Researcher: The target is an iron-only hydrogenase system regulator from Bacillota, possibly a single domain of it: MAETVIMGIKIGHREEDALKVQKLLTEHGCIIKTRLGLHAAPEVANACSSIGLVLLEFFEDKADEIKKLEDELGKIESVSVSKMSL

The starting binder is an antibody Fv: VH: EVQLLESGGGLVQPGGSLRLSCAASGFTIDDYDMSWVRQAPGKGLEWVSSIFVIIGYTYYADSVKGRFTISRDNSKNTLYLQMNSLRAEDTAVYYCARDPGGQNKQLGGLDVWGQGTTVTVSS VL: QAVLTQPASLSASPGASASLTCTLRSGINVGDNLIYWYQQKPGSPPQYLLVYDSDSSKQQGSGVPSRFSGSKDASANAGILLISGLQSEDEADYYCMIYDLTGWVFGGGTKLTVL

Here is the predicted structure of the unmutated complex.
Amino acid sequence: MAETVIMGIKIGHREEDALKVQKLLTEHGCIIKTRLGLHAAPEVANACSSIGLVLLEFFEDKADEIKKLEDELGKIESVSVSKMSL
Amino acid sequence: EVQLLESGGGLVQPGGSLRLSCAASGFTIDDYDMSWVRQAPGKGLEWVSSIFVIIGYTYYADSVKGRFTISRDNSKNTLYLQMNSLRAEDTAVYYCARDPGGQNKQLGGLDVWGQGTTVTVSS
Amino acid sequence: QAVLTQPASLSASPGASASLTCTLRSGINVGDNLIYWYQQKPGSPPQYLLVYDSDSSKQQGSGVPSRFSGSKDASANAGILLISGLQSEDEADYYCMIYDLTGWVFGGGTKLTVL
């Protein structure tokens, strides 16, 4: 019945873009059910990976705010966003 | 009960180094964003550094960039701040603080603070 | 220009209300930022009070009385902490904080005196 929305966020090589993503995740925190980061551990600043992947699962019936978040993330230069509905 | 306890402060000469520790209990440190915030005597709060666990980055205030390193040891449930090339203006009480921004239905913010550890940089 | 500006002091009577302002500098819009508030008493660490974005997007700190509330004044480009029914134990320093693009940023703090 209710649609489950998953969003993938790929963060490129620009460190300031990662901070912009963090700010947006914080601002939309009330609609985010689950967050998963797939990247090198943050305690090693020069780890092997400079590209981050973030997965989000949203609470149901949040389509308008999810679209707003998607649009805002899409304005960030090195960030790619894709979502799917289940 | 959620608690944070800082240690490792002390008196050090300019140019010296200290490592601060923040032992966490009642929660798993690698599930939360963590920050260091300092307060010079008689002054306001100044953010120093954070680990953001979901995006996997560490960030520093310009005043400490290149001199301070934030890290954690998840096996010891402990946050660290390595402070090198210390200056008189680094004299402050240093707090560690927890940020639940990576948790469900959270807008974040520094919701739990330690009691602080005092760093004095003086010749 | 400081990112966040707070008046250095404010006085109010017991039982009255205090309205503490946190003004964002030109170029940073209060409507685009969550405003976090902290209380600090002498000799103690800060305590989290609340965060406000809108009436539908806000959170109160654990154990923080409902007489503490947040709002925004768009015309003044400011976040506001309202403390109603002032009590003597509300005498403290109050800090606002935002998550700026360079990390967390605190205001300079307001010393609230309850007389």
């Amino acid at each position: 019945m209710a649609e489950t929305v998953i969003m993938g966020i790929k963060i490129g090589h620009r460190e300031e873009d990662a901070l912009k993503v963090q700010k947006l995740l914080t601002e939309h925190g009330c609609i985010i059910k689950t967050r998963l980061g797939l990247h090198a551990a943050p305690e090693v600043a020069n780890a092997c990976s400079s590209i981050g992947l973030v997965l989000l699962e949203f609470f149901e019936d949040k389509a308008d705010e999810i679209k707003k978040l998607e649009d805002e993330l899409g304005k960030i230069e090195s960030v790619s966003v894709s979502k799917m509905s289940l | 009960e959620v608690q944070l306890l800082e240690s490792g402060g002390g008196l050090v000469q300019p140019g010296g180094s200290l490592r601060l520790s923040c032992a966490a209990s009642g929660f798993t440190i690698d599930d939360y964003d963590m920050s260091w915030v300092r307060q010079a005597p008689g002054k306001g709060l100044e953010w120093v550094s954070s680990i953001f666990v979901i995006i996997g980055y560490t960030y520093y205030a310009d005043s400490v960039k290149g001199r301070f390193t934030i890290s954690r040891d998840n096996s010891k449930n402990t946050l660290y701040l390595q402070m090198n090339s210390l200056r008189a203006e680094d004299t402050a009480v240093y707090y560690c603080a927890r940020d639940p921004g990576g948790q469900n239905k959270q807008l974040g913010g520094l919701d739990v603070w330690g009691q602080g550890t005092t760093v004095t940089v003086s010749s | 220009q400081a990112v966040l500006t707070q008046p250095a002091s404010l006085s109010a009577s017991p039982g009255a209300s205090a309205s503490l302002t946190c003004t964002l500098r030109s170029g940073i819009n209060v409507g685009d930022n969550l405003i976090y508030w902290y209380q600090q008493k002498p000799g103690s660490p800060p305590q989290y009070l609340l965060v406000y974005d809108s009436d539908s997007s806000k959170q109160q700190g654990s154990g923080v009385p409902s007489r503490f509330s947040g709002s925004k004044d768009a015309s003044a480009n400011a976040g506001i902490l309202l403390i109603s029914g002032l009590q003597s134990e509300d005498e403290a320093d109050y800090y606002c904080m935002i998550y700026d693009l360079t990390g967390w940023v605190f205001g300079g703090g307001t010393k609230l005196t309850v007389l």

Where do they meet?

Modeller: Heavy CDR-H2 covers target A18, L19 and Q22 and reaches H39. Heavy CDR-H3 lies along target G29 to R35, while the light chain meets the helix carrying K23 and E27. All structures and outcomes here are computed, with nothing measured. Binder residues are marked heavy or light, and unmarked residues belong to the target. Numbering is sequential along each chain.

Researcher: Heavy F52 rests against Q22, and heavy K105 against F59. What do heavy F52Y and heavy K105A do to binding?

Modeller: They strengthen predicted binding, so this variant becomes the parent, the design that mutations are added to and judged against. Heavy Y52 adds contact with L19, heavy A105 keeps F59 and forms backbone hydrogen bonds with G29 and I32, and heavy D33 gains a salt bridge to R35. Alanine may let the backbones approach, though either mutation could be responsible.

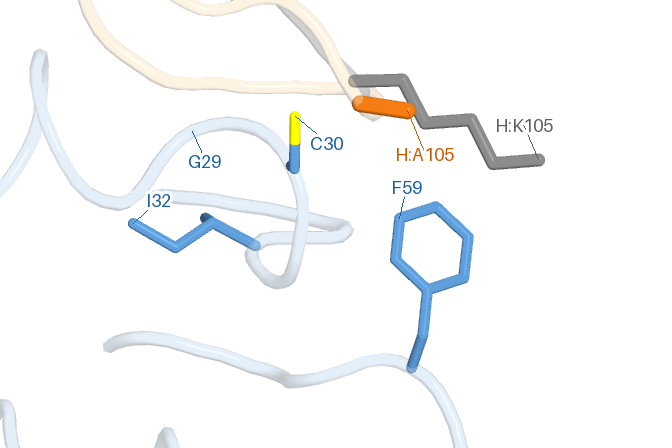
Heavy K105A beside G29, I32 and F59, with the old side chain gray, the new one orange and target residues blue. Here and below, any dashes link polar atoms that lie close in one sampled model; the text follows the consensus of the predictions, so the two can differ.

Researcher: Heavy Q103 lies against R35, and heavy L107 against C30. Do heavy Q103Y and heavy L107G tighten or loosen the modelled complex?

Modeller: They loosen it. The tyrosine adds L36 and a hydrogen bond to the G37 backbone, but the glycine only grazes T26, and the R35 salt bridge disappears. Losing leucine's nonpolar bulk may outweigh the gains.

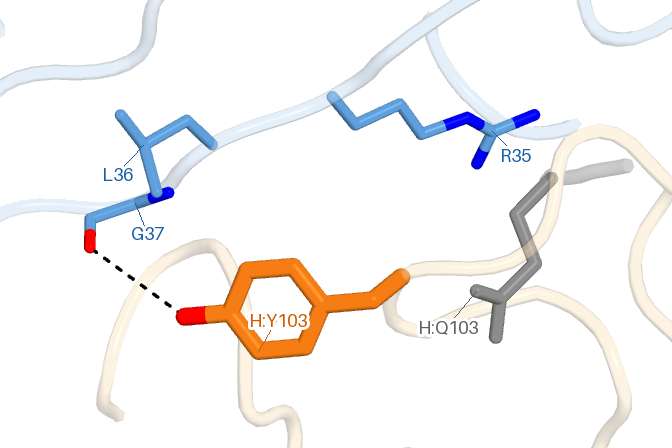
Heavy Q103Y near R35, L36 and G37, with the parent laid onto the new pose.

Researcher: The heavy P100 backbone hydrogen-bonds to R35, while heavy G102 skims L25, T26, G29, I32 and R35. How does heavy P100G with heavy G102M compare with the parent?

Modeller: It probably underperforms, by the prediction. Heavy G100 has no stable contact, the methionine only brushes R35, and the salt bridge there is lost. Proline's rigidity and glycine's flexibility may each help shape this loop.

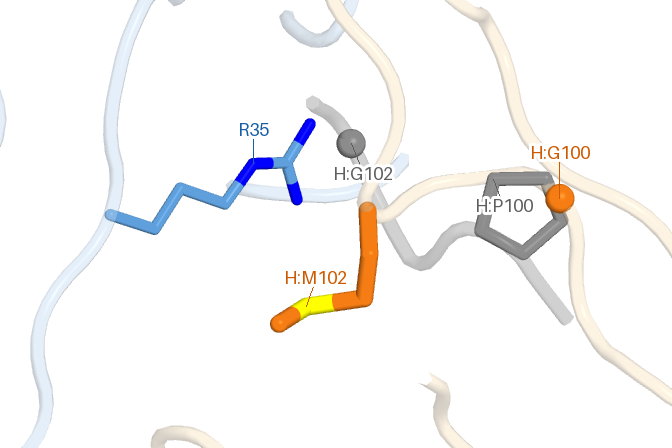
Heavy G102M and heavy P100G beside R35.

Researcher: Heavy I55 sits against A18 and Q22, and heavy Q103 against R35. My budget covers only improvements. Does heavy I55Y with heavy Q103E qualify?

Modeller: It doesn't; predicted binding drops sharply. The variant cannot be placed reliably, so there are no contacts to explain it. Tyrosine may be too bulky for isoleucine's place, but that is a guess.

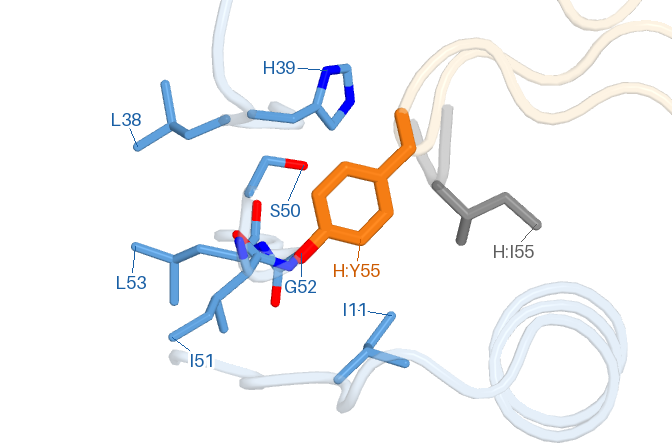
Heavy I55Y laid onto the parent's pose, near I11, L38, H39 and S50.

Researcher: Light N33 hydrogen-bonds to K23, and light L34 touches E27. Should I prioritize light N33D with light L34F?

Modeller: Yes, predicted binding rises, and this becomes the parent. The aspartate forms a salt bridge with K23, the phenylalanine keeps E27, and heavy G108 gains a backbone hydrogen bond with T26. Pairing with the lysine plausibly outweighs the aspartate's closeness to negative E27, though neither mutation appears alone.

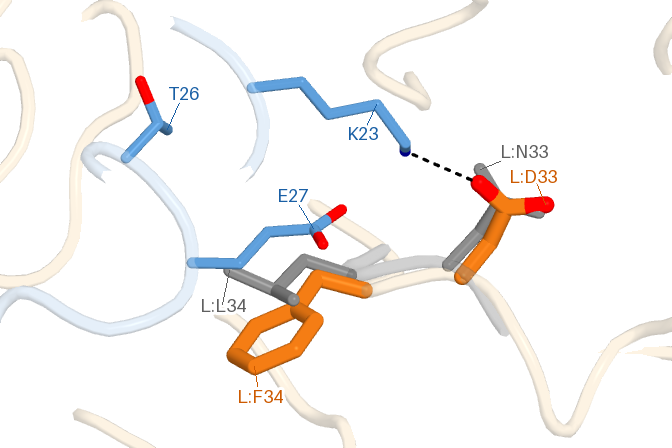
Light N33D and light L34F with K23, T26 and E27.

Researcher: Heavy I54 contacts R35, L36, G37 and V54, with a backbone bond to H39; heavy Y57 covers E15 and A18. Do heavy I54L and heavy Y57R compromise recognition?

Modeller: Yes, predicted recognition suffers. The leucine trades G37 for L25, and the arginine gains a salt bridge to E15 and bonds to the G12 and S50 backbones. However, heavy I55 loses Q22 and heavy G108 loses its T26 bond, suggesting that the surrounding fit is disturbed.

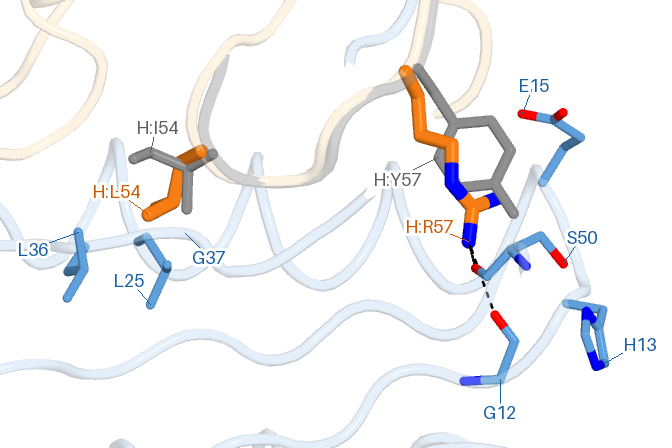
Heavy I54L and heavy Y57R among G12, E15, L25, G37 and S50.

Researcher: Heavy Y57 covers E15 and A18, while light T102 grazes L19. What do heavy Y57W and light T102S do to binding?

Modeller: They weaken it in the prediction. Both new residues keep the same partners, so the contacts don't explain the decline.

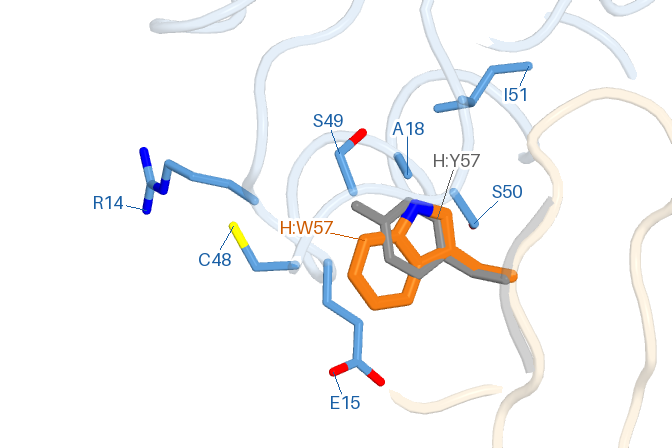
Heavy Y57W near R14, E15, A18 and S50.

Researcher: Heavy P100 and heavy Q103 both engage R35, and light G103 brushes L19. Do heavy P100D, heavy Q103H and light G103V tighten or loosen the complex?

Modeller: They loosen the modelled complex. The histidine hydrogen-bonds to R35 and the valine still brushes L19, but the aspartate finds no steady partner and heavy G108 loses its T26 bond. Removing proline may again unsettle the loop.

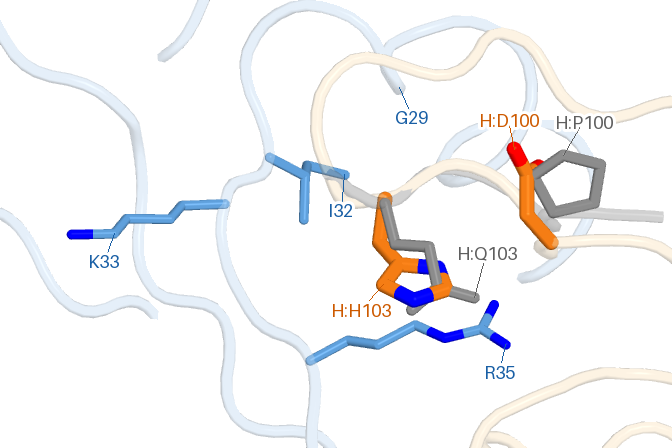
Heavy Q103H and heavy P100D with G29, I32, K33 and R35.

Researcher: Heavy I55 contacts I11, A18 and Q22, the heavy G101 backbone bonds to Q22 and R35, and light G103 skims L19. Evaluate heavy I55S, heavy G101S and light G103N against the parent.

Modeller: The variant is expected to underperform by a wide margin, and its placement is too uncertain to read contacts from. Serine could remove needed nonpolar packing at heavy 55 or crowd the backbone at heavy 101.

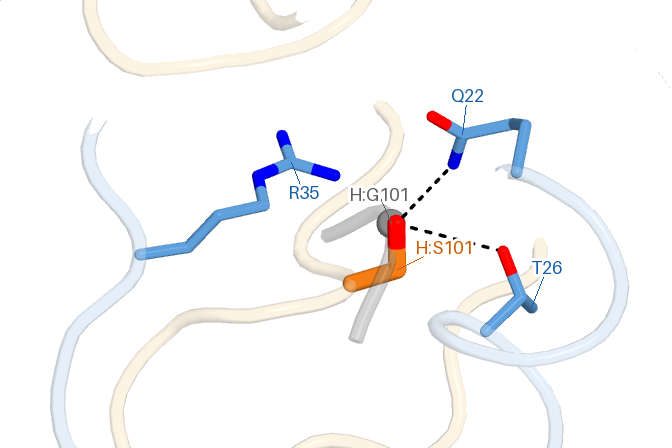
Heavy G101S beside Q22, T26 and R35.

Researcher: Light F34 touches E27, and framework residue light V51 has no stable contact. Light Y99 covers L19, Q22 and K23, with a backbone bond to K23. Do light F34L, light V51R and light Y99L together earn a place in my budget?

Modeller: They don't; predicted binding goes down. Light L34 keeps E27, light L99 keeps only K23, and the arginine finds no target partner. The heavy chain also loses bonds to R35 and Q22, so the framework charge might act indirectly on the loops.

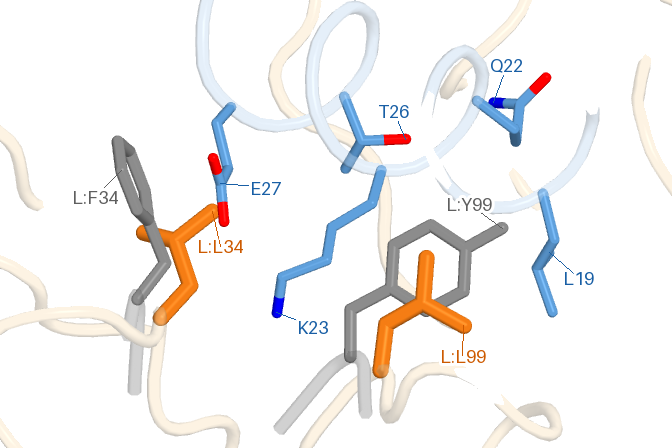
Light Y99L and light F34L with L19, Q22, K23 and E27.

Researcher: Heavy Y57 covers E15 and A18, heavy Y59 bonds to the E15 and L19 backbones, and heavy N104 pairs its backbone with I32 and K33. Should I prioritize heavy Y57S, heavy Y59D and heavy N104A?

Modeller: No, predicted binding falls steeply. The serine only grazes A18 and L19, while the aspartate and alanine touch L19 and K33 respectively, without those hydrogen bonds. Stripping two aromatic rings from the helix is a likely cost, and bonds to R35 go too.

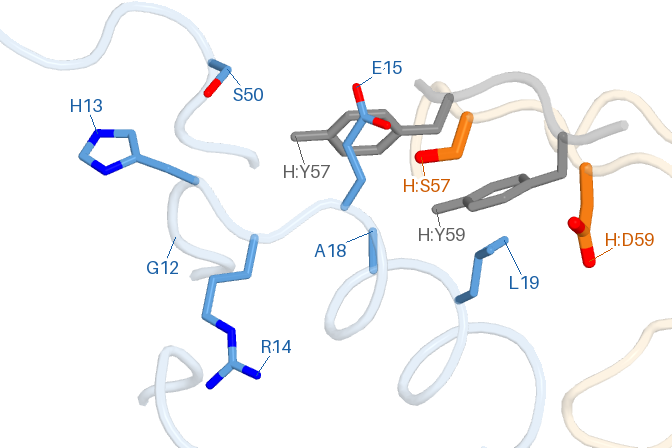
Heavy Y57S and heavy Y59D near E15, A18 and L19.

Researcher: Heavy Q103 rests on R35, and light F34 on E27. Do heavy Q103L and light F34L compromise recognition?

Modeller: Yes, in the model they do. Light L34 keeps E27, but heavy L103 merely brushes I32 and R35, and heavy G108 loses its T26 bond. Polar glutamine may suit the arginine's surroundings better than leucine.

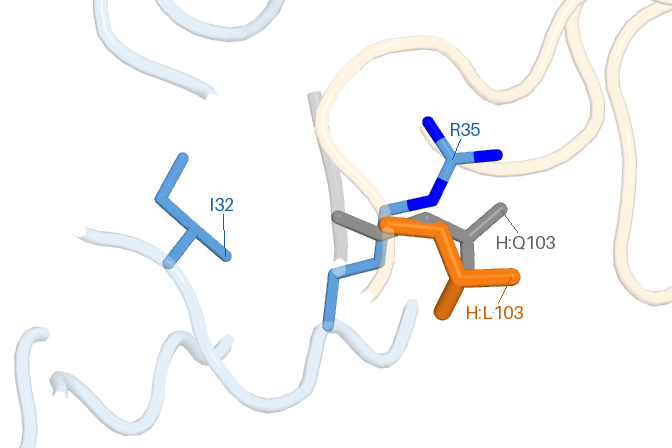
Heavy Q103L beside I32 and R35.

Researcher: With heavy Q103 on R35 and light Y99 across L19, Q22 and K23, what do heavy Q103R and light Y99L do?

Modeller: They weaken predicted binding. The arginine brings positive charge against R35, the leucine holds only K23, and heavy N104 loses its backbone bond with K33. Repulsion and reduced packing could both contribute.

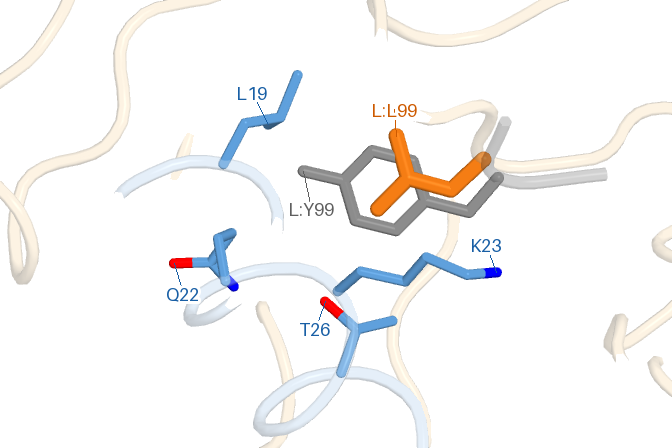
Light Y99L with L19, Q22, K23 and T26.

Researcher: Heavy T58 grazes E15, heavy G101 bonds to Q22 and R35, and light G103 skims L19. Do heavy T58Y, heavy G101T and light G103D tighten or loosen the complex?

Modeller: They loosen the modelled complex greatly. The tyrosine brushes E43 and V44, and the aspartate has no steady contact. The threonine keeps the R35 bond and meets T26 but loses Q22, while neighbouring loop residues lose contacts with R35 and I32. A branched side chain may displace the loop here.

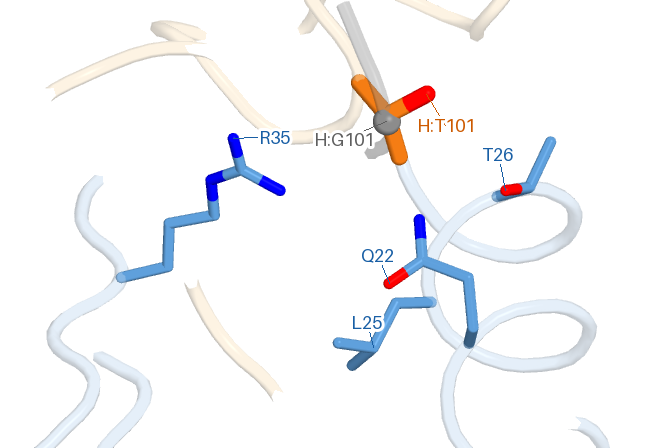
Heavy G101T among Q22, L25, T26 and R35.

Researcher: Heavy Y52 covers L19 and Q22, heavy P100 bonds to R35, and light T102 brushes L19. How do heavy Y52F, heavy P100Q and light T102V compare with the parent?

Modeller: The prediction is that they probably underperform. The phenylalanine keeps only Q22, the glutamine has no stable contact, and the valine still brushes L19. New hydrogen bonds appear elsewhere, but the R35 salt bridge goes. Every replacement of heavy P100 loses its R35 bond, which suggests proline positions that backbone.

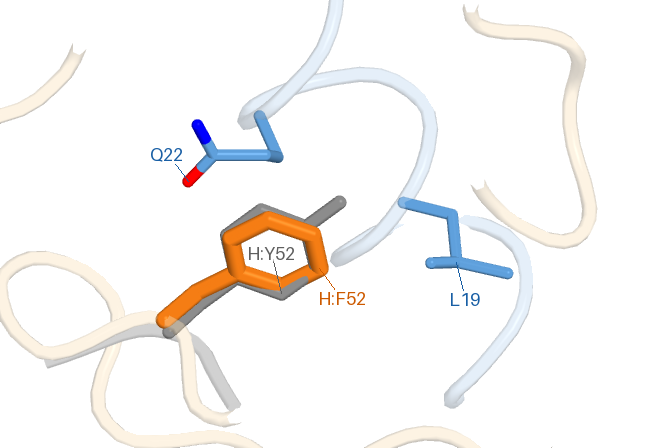
Heavy Y52F beside L19 and Q22.

Researcher: Heavy Y52 and light Y99 both contact L19 and Q22, the latter also K23, and light F34 touches E27. Does combining heavy Y52F, light F34L and light Y99L qualify for my budget?

Modeller: It qualifies; predicted binding goes up, and this becomes the parent. Heavy F52 keeps L19 and Q22, light L34 touches T26 and E27, and light L99 holds Q22 and K23. Heavy Q106 gains a backbone bond to R35, while heavy D33 and heavy P100 lose their links to it. Each mutation also occurs in a weaker variant, so either its companions there carry the cost or these three fit best together.

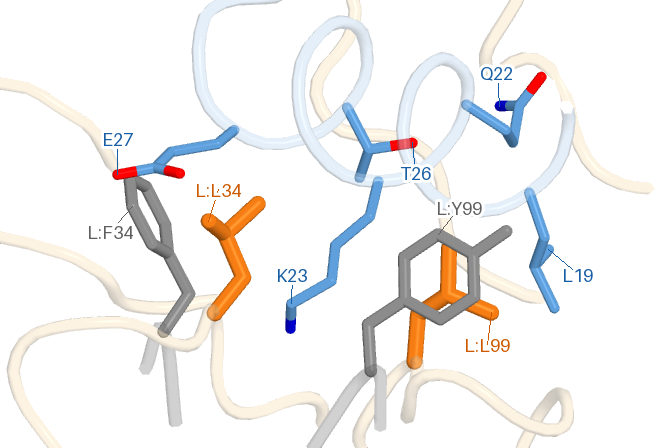
Light Y99L and light F34L near Q22, K23, T26 and E27.

Researcher: Heavy Q106 has that R35 bond, and heavy L107 lies against G29 and C30. Should I prioritize heavy Q106N with heavy L107G?

Modeller: No, predicted binding falls. The asparagine moves to C30 and the glycine only grazes T26. Other loop residues pick up R35, but backbone bonds to H39 and I32 are lost. Both variants with heavy L107G decline, suggesting that the leucine anchors the loop.

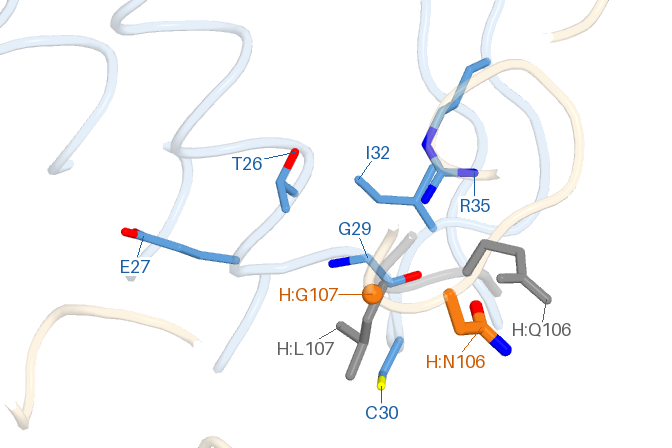
Heavy L107G and heavy Q106N with T26, G29, C30 and R35.

Researcher: Which design is best overall?

Modeller: The last parent, which is predicted to bind far better than the start and has a confidently modelled interface: VH: EVQLLESGGGLVQPGGSLRLSCAASGFTIDDYDMSWVRQAPGKGLEWVSSIFVIIGYTYYADSVKGRFTISRDNSKNTLYLQMNSLRAEDTAVYYCARDPGGQNAQLGGLDVWGQGTTVTVSS VL: QAVLTQPASLSASPGASASLTCTLRSGINVGDDLIYWYQQKPGSPPQYLLVYDSDSSKQQGSGVPSRFSGSKDASANAGILLISGLQSEDEADYYCMILDLTGWVFGGGTKLTVL

Its net mutations are heavy K105A, light N33D and light Y99L, since heavy 52 and light 34 return to their starting residues.

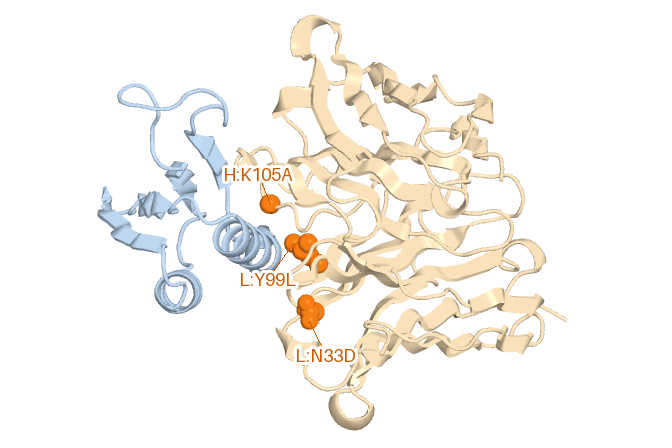
The final complex, with the target pale blue, the binder pale orange and side chains that differ from the start as orange spheres.

Researcher: What does this target want from a binder?

Modeller: The mutations all come in groups, so preferences at single positions are inferences. The predictions favor aromatic rings at heavy 52, 57 and 59 against the helix from E15 to Q22, with tyrosine at the latter two, and isoleucines at heavy 54 and 55. In CDR-H3 they favor heavy P100, small residues at heavy 101, 102 and 105 that leave room for backbone bonds to I32 and R35, heavy Q103, and heavy L107 against G29 and C30. On the light chain they favor aspartate at 33 opposite K23, with leucines at 34 and 99 when heavy 52 is phenylalanine.

They disfavor variants that replace heavy I55, enlarge heavy G101, strip the CDR-H2 tyrosines, remove the heavy L107 side chain or put positive charge beside R35. An added hydrogen bond or salt bridge does not reliably improve predicted binding when the surrounding fit suffers.